A nanobody against a universal stress protein

The target was a universal stress protein from Chloroflexota bacteria. Its binding site combined helical surfaces, a short strand and neighbouring loops, with hydrophobic patches bordered by charged side chains. All structures and effects on binding described here came from computation, and none was measured in an experiment.

Target sequence: MATSKQLKVLKVPFNRVIAVVTDDPSDIHTVTRAADIVRVERGHLFIIYVIKVARSLPLDAEVDDQLARGEQILNRSERLARLPRSDIDTQLLQARETGPAVIHEVITRDADAVVIGASYPREYGPFSLGKDIPYILEHAPCDVILWREHNSAERTQGRISRSGRI

Starting nanobody: EVQLVESGGGLVQPGGSLRLSCAASGYPFGLYDFGWYRQAPGKGREFVAAINPYGDTDYADSVKGRFTISRDNSKNTVYLQMNSLRAEDTAVYYCAAEGVTGYTAAYWGQGTQVTVSS

Co-folded model of the target and the binder:
């Protein structure tokens, strides 16, 4: 008889997944959903945080405060993923723009999916996803998974009984 | 790796126009910030204009309103439209691609001469 794994692979599984964290509340779901995807087939998760470097500075400038913050974000994200250490890597990058840096990493790591989170921060004027998310959606040479949590603050506080059944 | 080849330079009278092209080869063109720089005899290389993957542009004060940078990702080409040219615009113009991250190499073209004289 067919095993249960045949039912789980009705689609090509994602084996090399990038999760992009941005130091915003959506990071929690970005990481945990990417980890859930990777766990299905014992794939590999790459968690990436991009420090945007102003044009007034060299691209490789030493930005110690931002480096320290990025390491904190990546360390927290790695713990949230709850994957074996052999199945996860984190990367802190410096770039002018997040979108192109993410695409570069997709190519370099031969990723078959990238997971990005979205929240709806309202600025004056109409809704916008900014420039990075649309750029990644348009240009990534892999599958893109956009996770938009309806209300991330309430979900974080109110839904801890999961246990993977969301 | 990226290779950059400039073209479109030449001799032009003051007040005239030229359009420089920078043909890039090598994947991935769309990820790079591109810039134009120029170097007059006896001077250092100076920034002229830049354009990022999102199409945002930046210009040196000396060329604002006269020069326009653009890119065409379908042709892997960056342009510099130079209008209202002045004698002080005489220089070798270089196209450059900045690395995508702090760990990615930068690339430079070999340059094209622009001469503005009456």
């Amino acid at each position: 008889m067919a095993t249960s794994k045949q039912l789980k692979v009705l689609k090509v599984p994602f084996n090399r997944v990038i999760a992009v964290v941005t130091d915003d509340p959506s990071d929690i779901h970005t990481v945990t959903r990417a980890a859930d995807i990777v766990r299905v087939e014992r794939g590999h998760l790459f968690i990436i945080y991009v420090i945007k470097v102003a044009r007034s500075l060299p691209l490789d400038a030493e930005v110690d405060d931002q480096l320290a913050r990025g390491e904190q974000i990546l360390n927290r994200s790695e713990r949230l993923a709850r994957l074996p250490r052999s199945d996860i890597d984190t990367q802190l990058l410096q770039a002018r723009e997040t979108g192109p840096a993410v695409i570069h990493e997709v190519i370099t790591r031969d990723a078959d999916a990238v997971v990005i989170g979205a929240s709806y921060p309202r600025e004056y004027g109409p809704f916008s996803l900014g420039k990075d998310i649309p750029y990644i959606l348009e240009h990534a040479p892999c599958d893109v998974i956009l996770w938009r949590e309806h209300n991330s603050a309430e979900r974080t506080q109110g839904r801890i009984s999961r246990s993977g059944r969301i | 790796e990226v290779q950059l080849v400039e073209s479109g330079g030449g001799l032009v009278q003051p007040g005239g126009s030229l359009r420089l092209s920078c043909a890039a080869s090598g994947y991935p063109f769309g990820l790079y910030d591109f810039g134009w720089y120029r170097q007059a005899p006896g001077k250092g290389r100076e920034f002229v204009a830049a354009i990022n993957p999102y199409g945002d542009t930046d210009y040196a004060d000396s060329v604002k309103g006269r020069f326009t940078i653009s890119r065409d990702n379908s042709k892997n080409t960056v342009y510099l439209q130079m209008n209202s040219l002045r004698a002080e615009d005489t220089a070798v113009y270089y196209c450059a691609a900045e690395g995508v991250t702090g760990y990615t190499a930068a690339y430079w073209g070999q340059g094209t001469q622009v001469t503005v004289s009456s």

In the starting model, with residues numbered sequentially along each chain, the binder's CDR1 lay on a helical patch formed by target P100, I103, H104, I107 and Y135. CDR2 met target E97, K131 and D132 beside that patch, while CDR3 reached the strand at target L93 and Q94. This nanobody was the current lead at the outset, and each design was made from, and compared with, the lead of the moment.

The first design, Y27G with E98F, was predicted to diminish binding greatly. Binder Y27 in CDR1 had rested on target I107, and binder E98 in CDR3 had lain against target L59 and formed a salt bridge with R96. Neither replacement kept a steady contact. Glycine has no side chain to pack and phenylalanine no charge to pair with arginine, so either loss could have mattered.

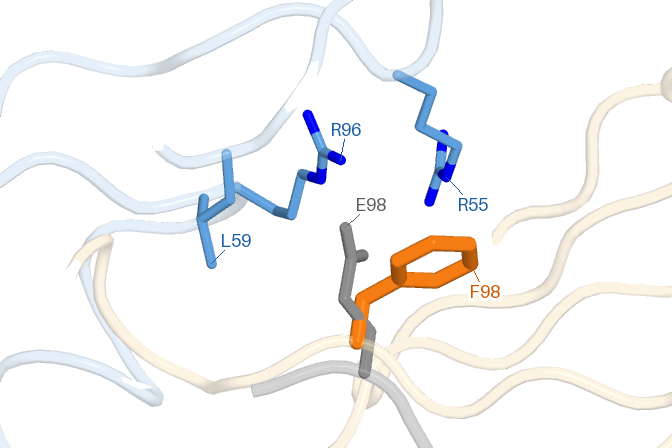
Binder E98F is shown near target R55, L59 and R96, with the old side chain gray, the new one orange and target residues blue. Here and below, any dashes link polar atoms that lie close in one sampled model; a bond that most other predictions lack is treated as absent in the text.

With D33H in CDR1 and P53M in CDR2, the modelled interaction got much weaker. Histidine lay against target R96 and E97 but gave up the aspartate's salt bridge to R55. Methionine touched target P100 and Y135, as proline had. Elsewhere, binder T104 gained target H104 and binder L31 lost target P100. The new packing apparently could not make up for a lost charge pair, a less rigid loop, or both.

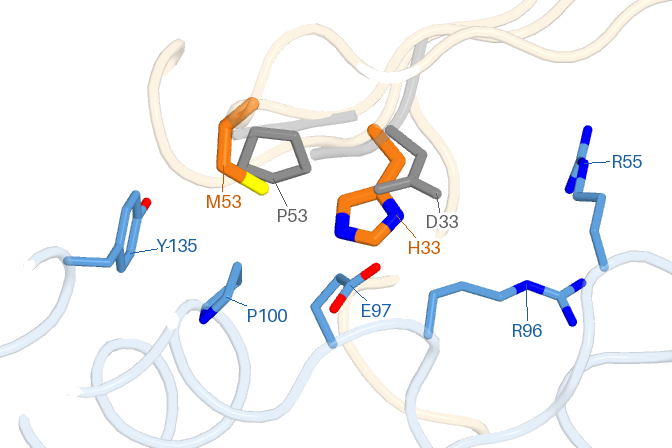
Binder D33H and P53M are shown with target R55, R96, E97, P100 and Y135.

Combining L31T and P53S gave a far poorer predicted binder. In CDR1, binder L31 had spanned target P100, I103, H104 and Y135, whereas the shorter threonine reached only the first two. Serine kept the proline's partners. Two small polar side chains probably suited this largely hydrophobic patch less well.

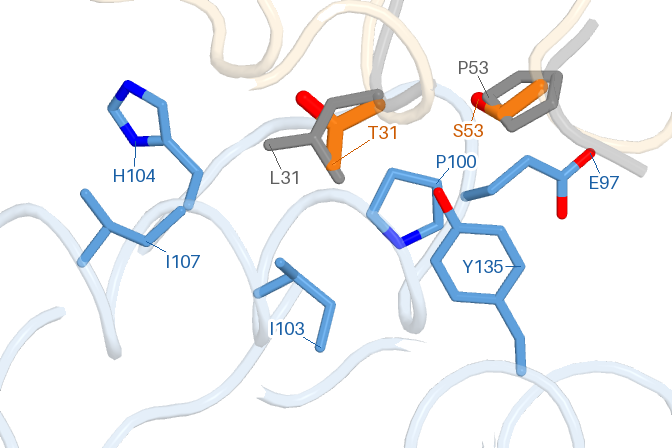
Binder L31T and P53S are shown among target P100, I103, H104 and Y135.

Y54E with V100F was predicted to be very harmful. Binder Y54 in CDR2 had packed against target E97, P100, K131 and Y135 while hydrogen bonding to D132 and the backbone of G99. Binder V100 in CDR3 had touched target P100 and H104. The variant could not be placed reliably on the target, so its contacts were unknown. Trading a well-connected ring for a negative charge near two acidic residues was a plausible cause, although the phenylalanine may have contributed.

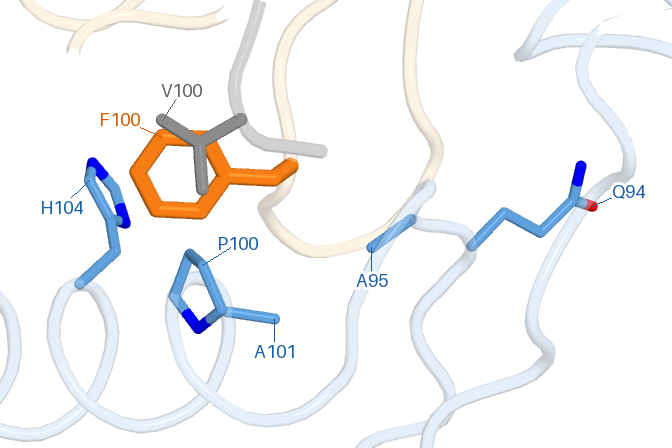
Binder V100F is shown beside target P100, A101 and H104.

Predicted binding was sharply reduced by G30F with P53K. In CDR1, phenylalanine kept the glycine's backbone hydrogen bond to target Y135 and added packing on I103 and H139. Lysine, however, lost the proline's contact with target Y135, and neighbouring binder Y54 lost its hold on target G99 and P100. This suggested that disturbing CDR2 outweighed any gain in CDR1.

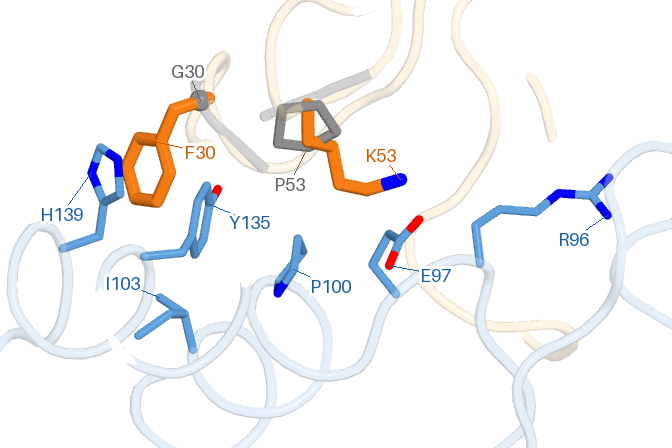
Binder G30F and P53K are shown with target P100, I103, Y135 and H139.

Y27N with L31M left predicted binding essentially unchanged, and the current lead was retained. Asparagine lost the tyrosine's contact with target I107, and methionine kept only I103 and H104 of the leucine's partners. Binder T101 gained packing on target L93, which may have compensated. A flexible hydrophobic residue at position 31 thus appeared tolerable in this combination.

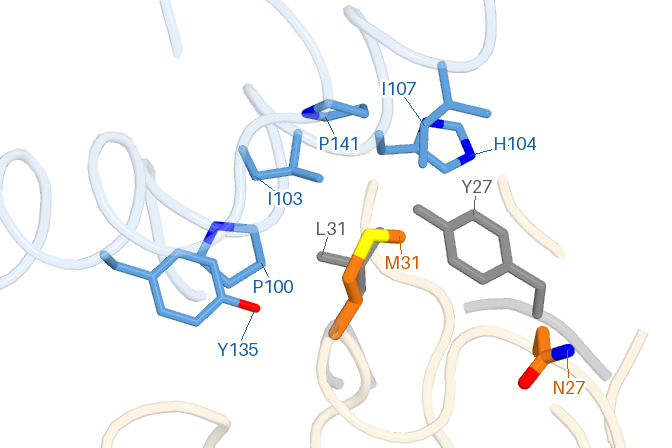
Binder Y27N and L31M are shown near target P100, I103, H104, I107 and Y135.

The pair L31W and T101V was predicted to diminish binding. Tryptophan touched target I103 and I107 but lost P100, H104 and Y135, and binder Y27 no longer reached I107. In CDR3, valine packed on target A101 and H104, which threonine had only grazed. The bulky indole may have fitted the leucine's place poorly and displaced the tyrosine.

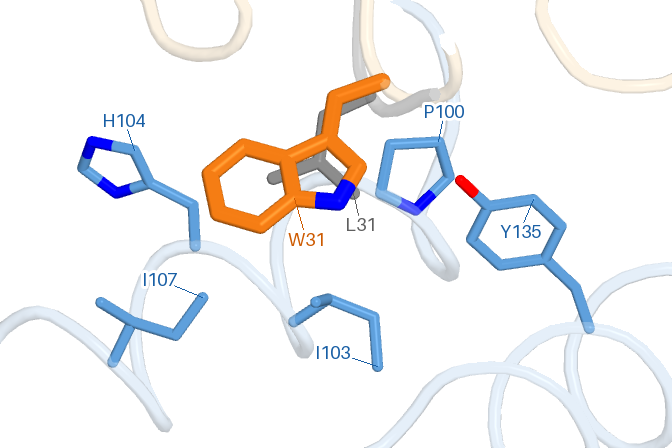
Binder L31W is shown with target P100, I103, H104, I107 and Y135.

L31P with D33N made the modelled interaction weaker. Proline retained only target P100, and binder Y27 again lost target I107. Asparagine merely brushed target R55 and R96, lacking the charge for the aspartate's salt bridge. Both thinner hydrophobic coverage and the missing charge were likely costs.

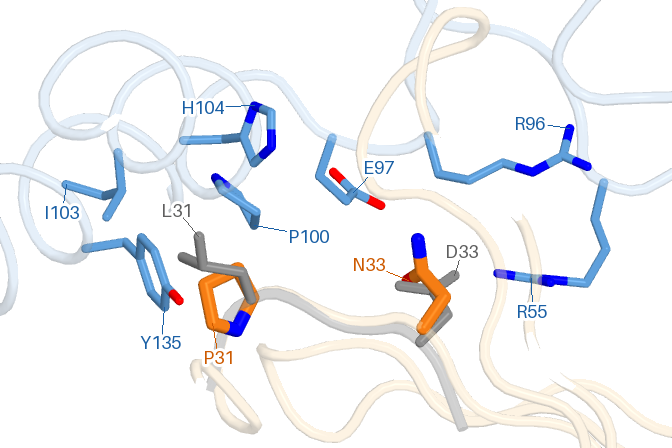
Binder L31P and D33N are shown with target R55, R96, P100 and I103.

Two CDR2 substitutions, N52D and D56N, were together predicted to be harmful. Binder N52 had hydrogen bonded to target E97; aspartate gained a salt bridge to target R55 but put its negative charge close to E97. At position 56, asparagine gave up the salt bridge to target K131. The loop's net charge was the same, which suggested that the placement of the charge mattered.

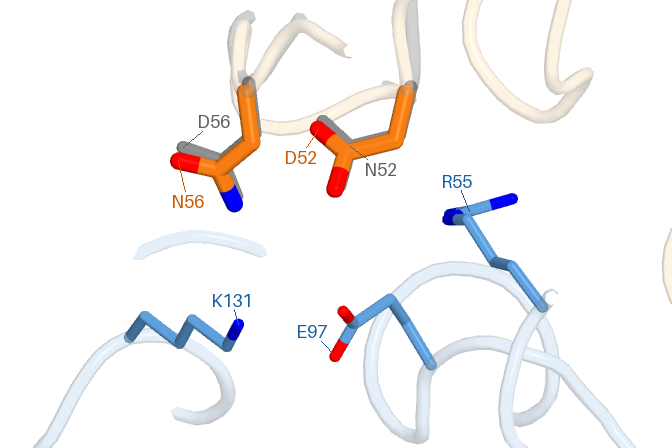
Binder N52D and D56N are shown near target R55, E97 and K131.

G30V with V100I was predicted to boost binding. Valine preserved the backbone hydrogen bond to target Y135 and added a contact with H139. Isoleucine sat on target P100 and H104, as the smaller valine had. Modest hydrophobic growth seemed to fill space without upsetting the neighbours, although neither substitution was tested alone. Both were carried forward in the new current lead.

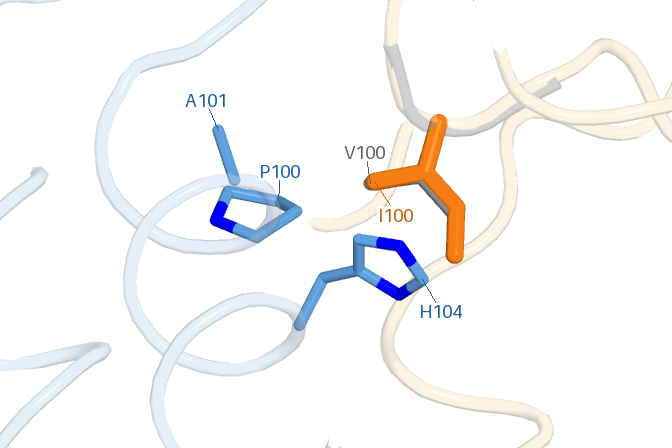
Binder V100I is shown against target P100, A101 and H104.

Introducing P53D and Y54Q produced a much poorer predicted binder. In the current lead, both original residues packed on target P100 and Y135, and the tyrosine also hydrogen bonded to target G99 and D132. No dependable bound arrangement emerged for the variant. As in the earlier design that removed Y54, the likeliest reading was that flexible polar side chains could not replace a ring anchoring CDR2.

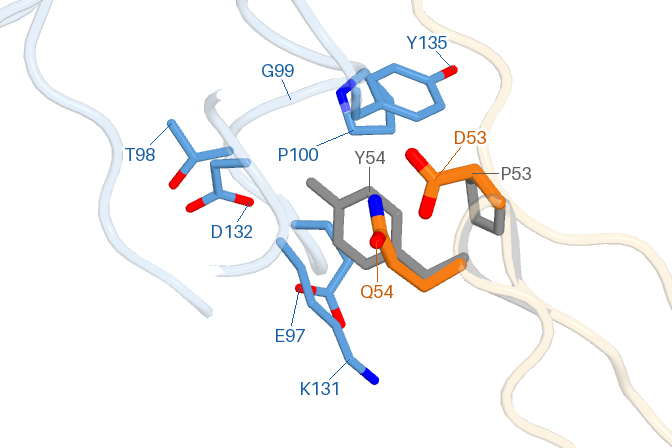
Binder P53D and Y54Q, laid onto the earlier design's pose, are shown with target E97, G99, P100, K131, D132 and Y135.

With G102N and Y103F in CDR3, predicted binding was improved. Asparagine kept the glycine's backbone-to-backbone hydrogen bond with target Q94, added a side-chain bond to that backbone, and packed on D60 and Q94. Phenylalanine settled on target L93, where the tyrosine had no steady contact in the current lead. Binder T101 also gained target A101, while binder Y54 lost packing on target D132 but kept the hydrogen bond. The pair probably secured the loop along the strand, and both substitutions joined the current lead.

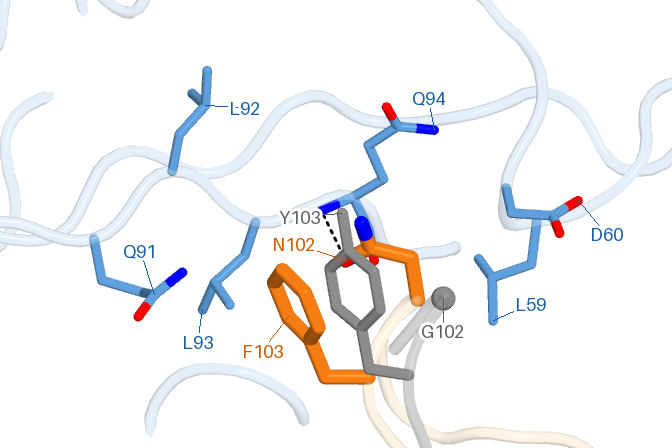
Binder G102N and Y103F are shown with target D60, L93 and Q94.

Y27F with I100F was predicted to diminish binding. By this stage binder Y27 hydrogen bonded to target H104 and packed on H104 and I107; phenylalanine, lacking the hydroxyl, held neither. At position 100, phenylalanine kept target P100 and H104 and added a backbone hydrogen bond with R96, while binder T101 and N102 gained target A95 and L59, respectively. The lost tyrosine contacts were the more visible cost, though crowding at position 100 could not be excluded.

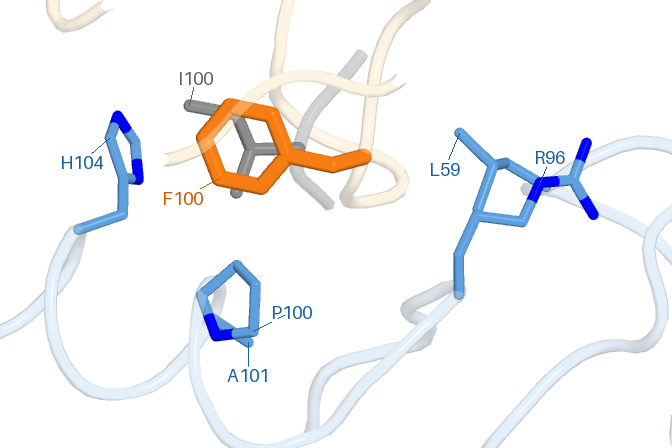
Binder I100F is shown near target R96, P100, A101 and H104.

The modelled interaction got weaker with T101V and T104E in CDR3. Valine kept target A101 and added L93, while glutamate, like threonine before it, only skimmed target H104. Binder E98 and N102 gained target L59, but binder L31 lost target H104. These contacts did not clearly explain the result.

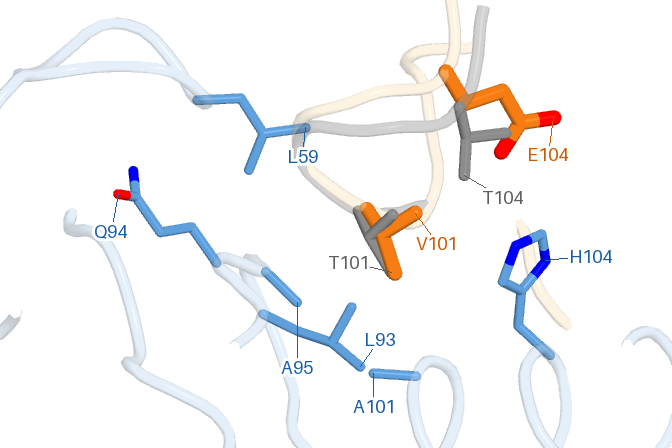
Binder T101V and T104E are shown with target L59, L93, A101 and H104.

Y27W with N102S reduced predicted binding. Tryptophan made no lasting contact where tyrosine had engaged target H104 and I107. Serine kept the backbone pairing with target Q94 and touched L59 and D60, but lost the asparagine's extra hydrogen bond and packing at Q94. Each substitution removed a specific polar interaction, and either could have been responsible.

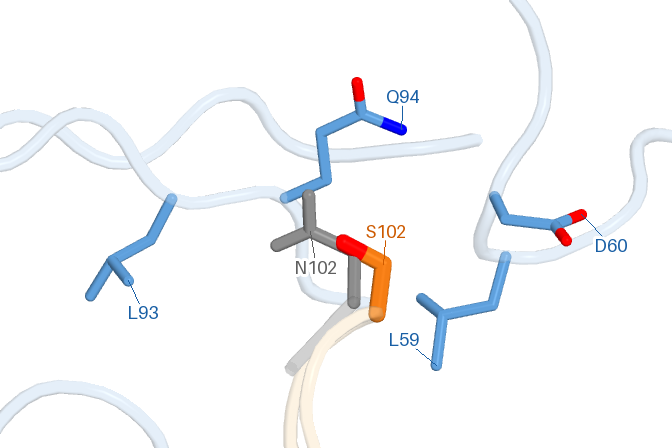
Binder N102S is shown with target L59, D60, L93 and Q94.

The best design overall carried G30V, V100I, G102N and Y103F. It was a far better predicted binder than the starting nanobody, and its interface was modelled with confidence.

Final nanobody: EVQLVESGGGLVQPGGSLRLSCAASGYPFVLYDFGWYRQAPGKGREFVAAINPYGDTDYADSVKGRFTISRDNSKNTVYLQMNSLRAEDTAVYYCAAEGITNFTAAYWGQGTQVTVSS

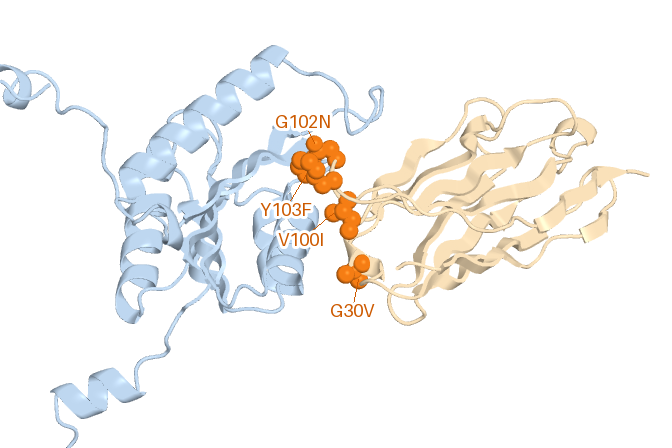
The whole final complex is shown with the target pale blue, the binder pale orange and the side chains changed by G30V, V100I, G102N and Y103F as orange spheres.

The predictions favored a binder that covered the helical patch around target P100, H104 and Y135 with medium-sized hydrophobic side chains at binder positions 30, 31 and 100, next to a rigid P53 and a Y54 that both packed and hydrogen bonded. At the rim they favored acidic binder residues, with D33 and E98 facing target R55 and D56 facing target K131. Along the strand, the preferred pair was binder N102, bonding to the backbone of target Q94, and binder F103, resting on target L93. Tyrosine suited binder position 27 once it bonded to target H104, although an earlier design had lost it without a net penalty.

Because substitutions came in pairs, the warnings about single positions remained inferences. The predictions argued against replacing binder P53 or Y54, removing the salt-bridging acids, placing a negative charge beside target E97, or putting large aromatic rings at binder positions 31 and 100. They favored small additions of packing and hydrogen bonding that left the existing anchors in place.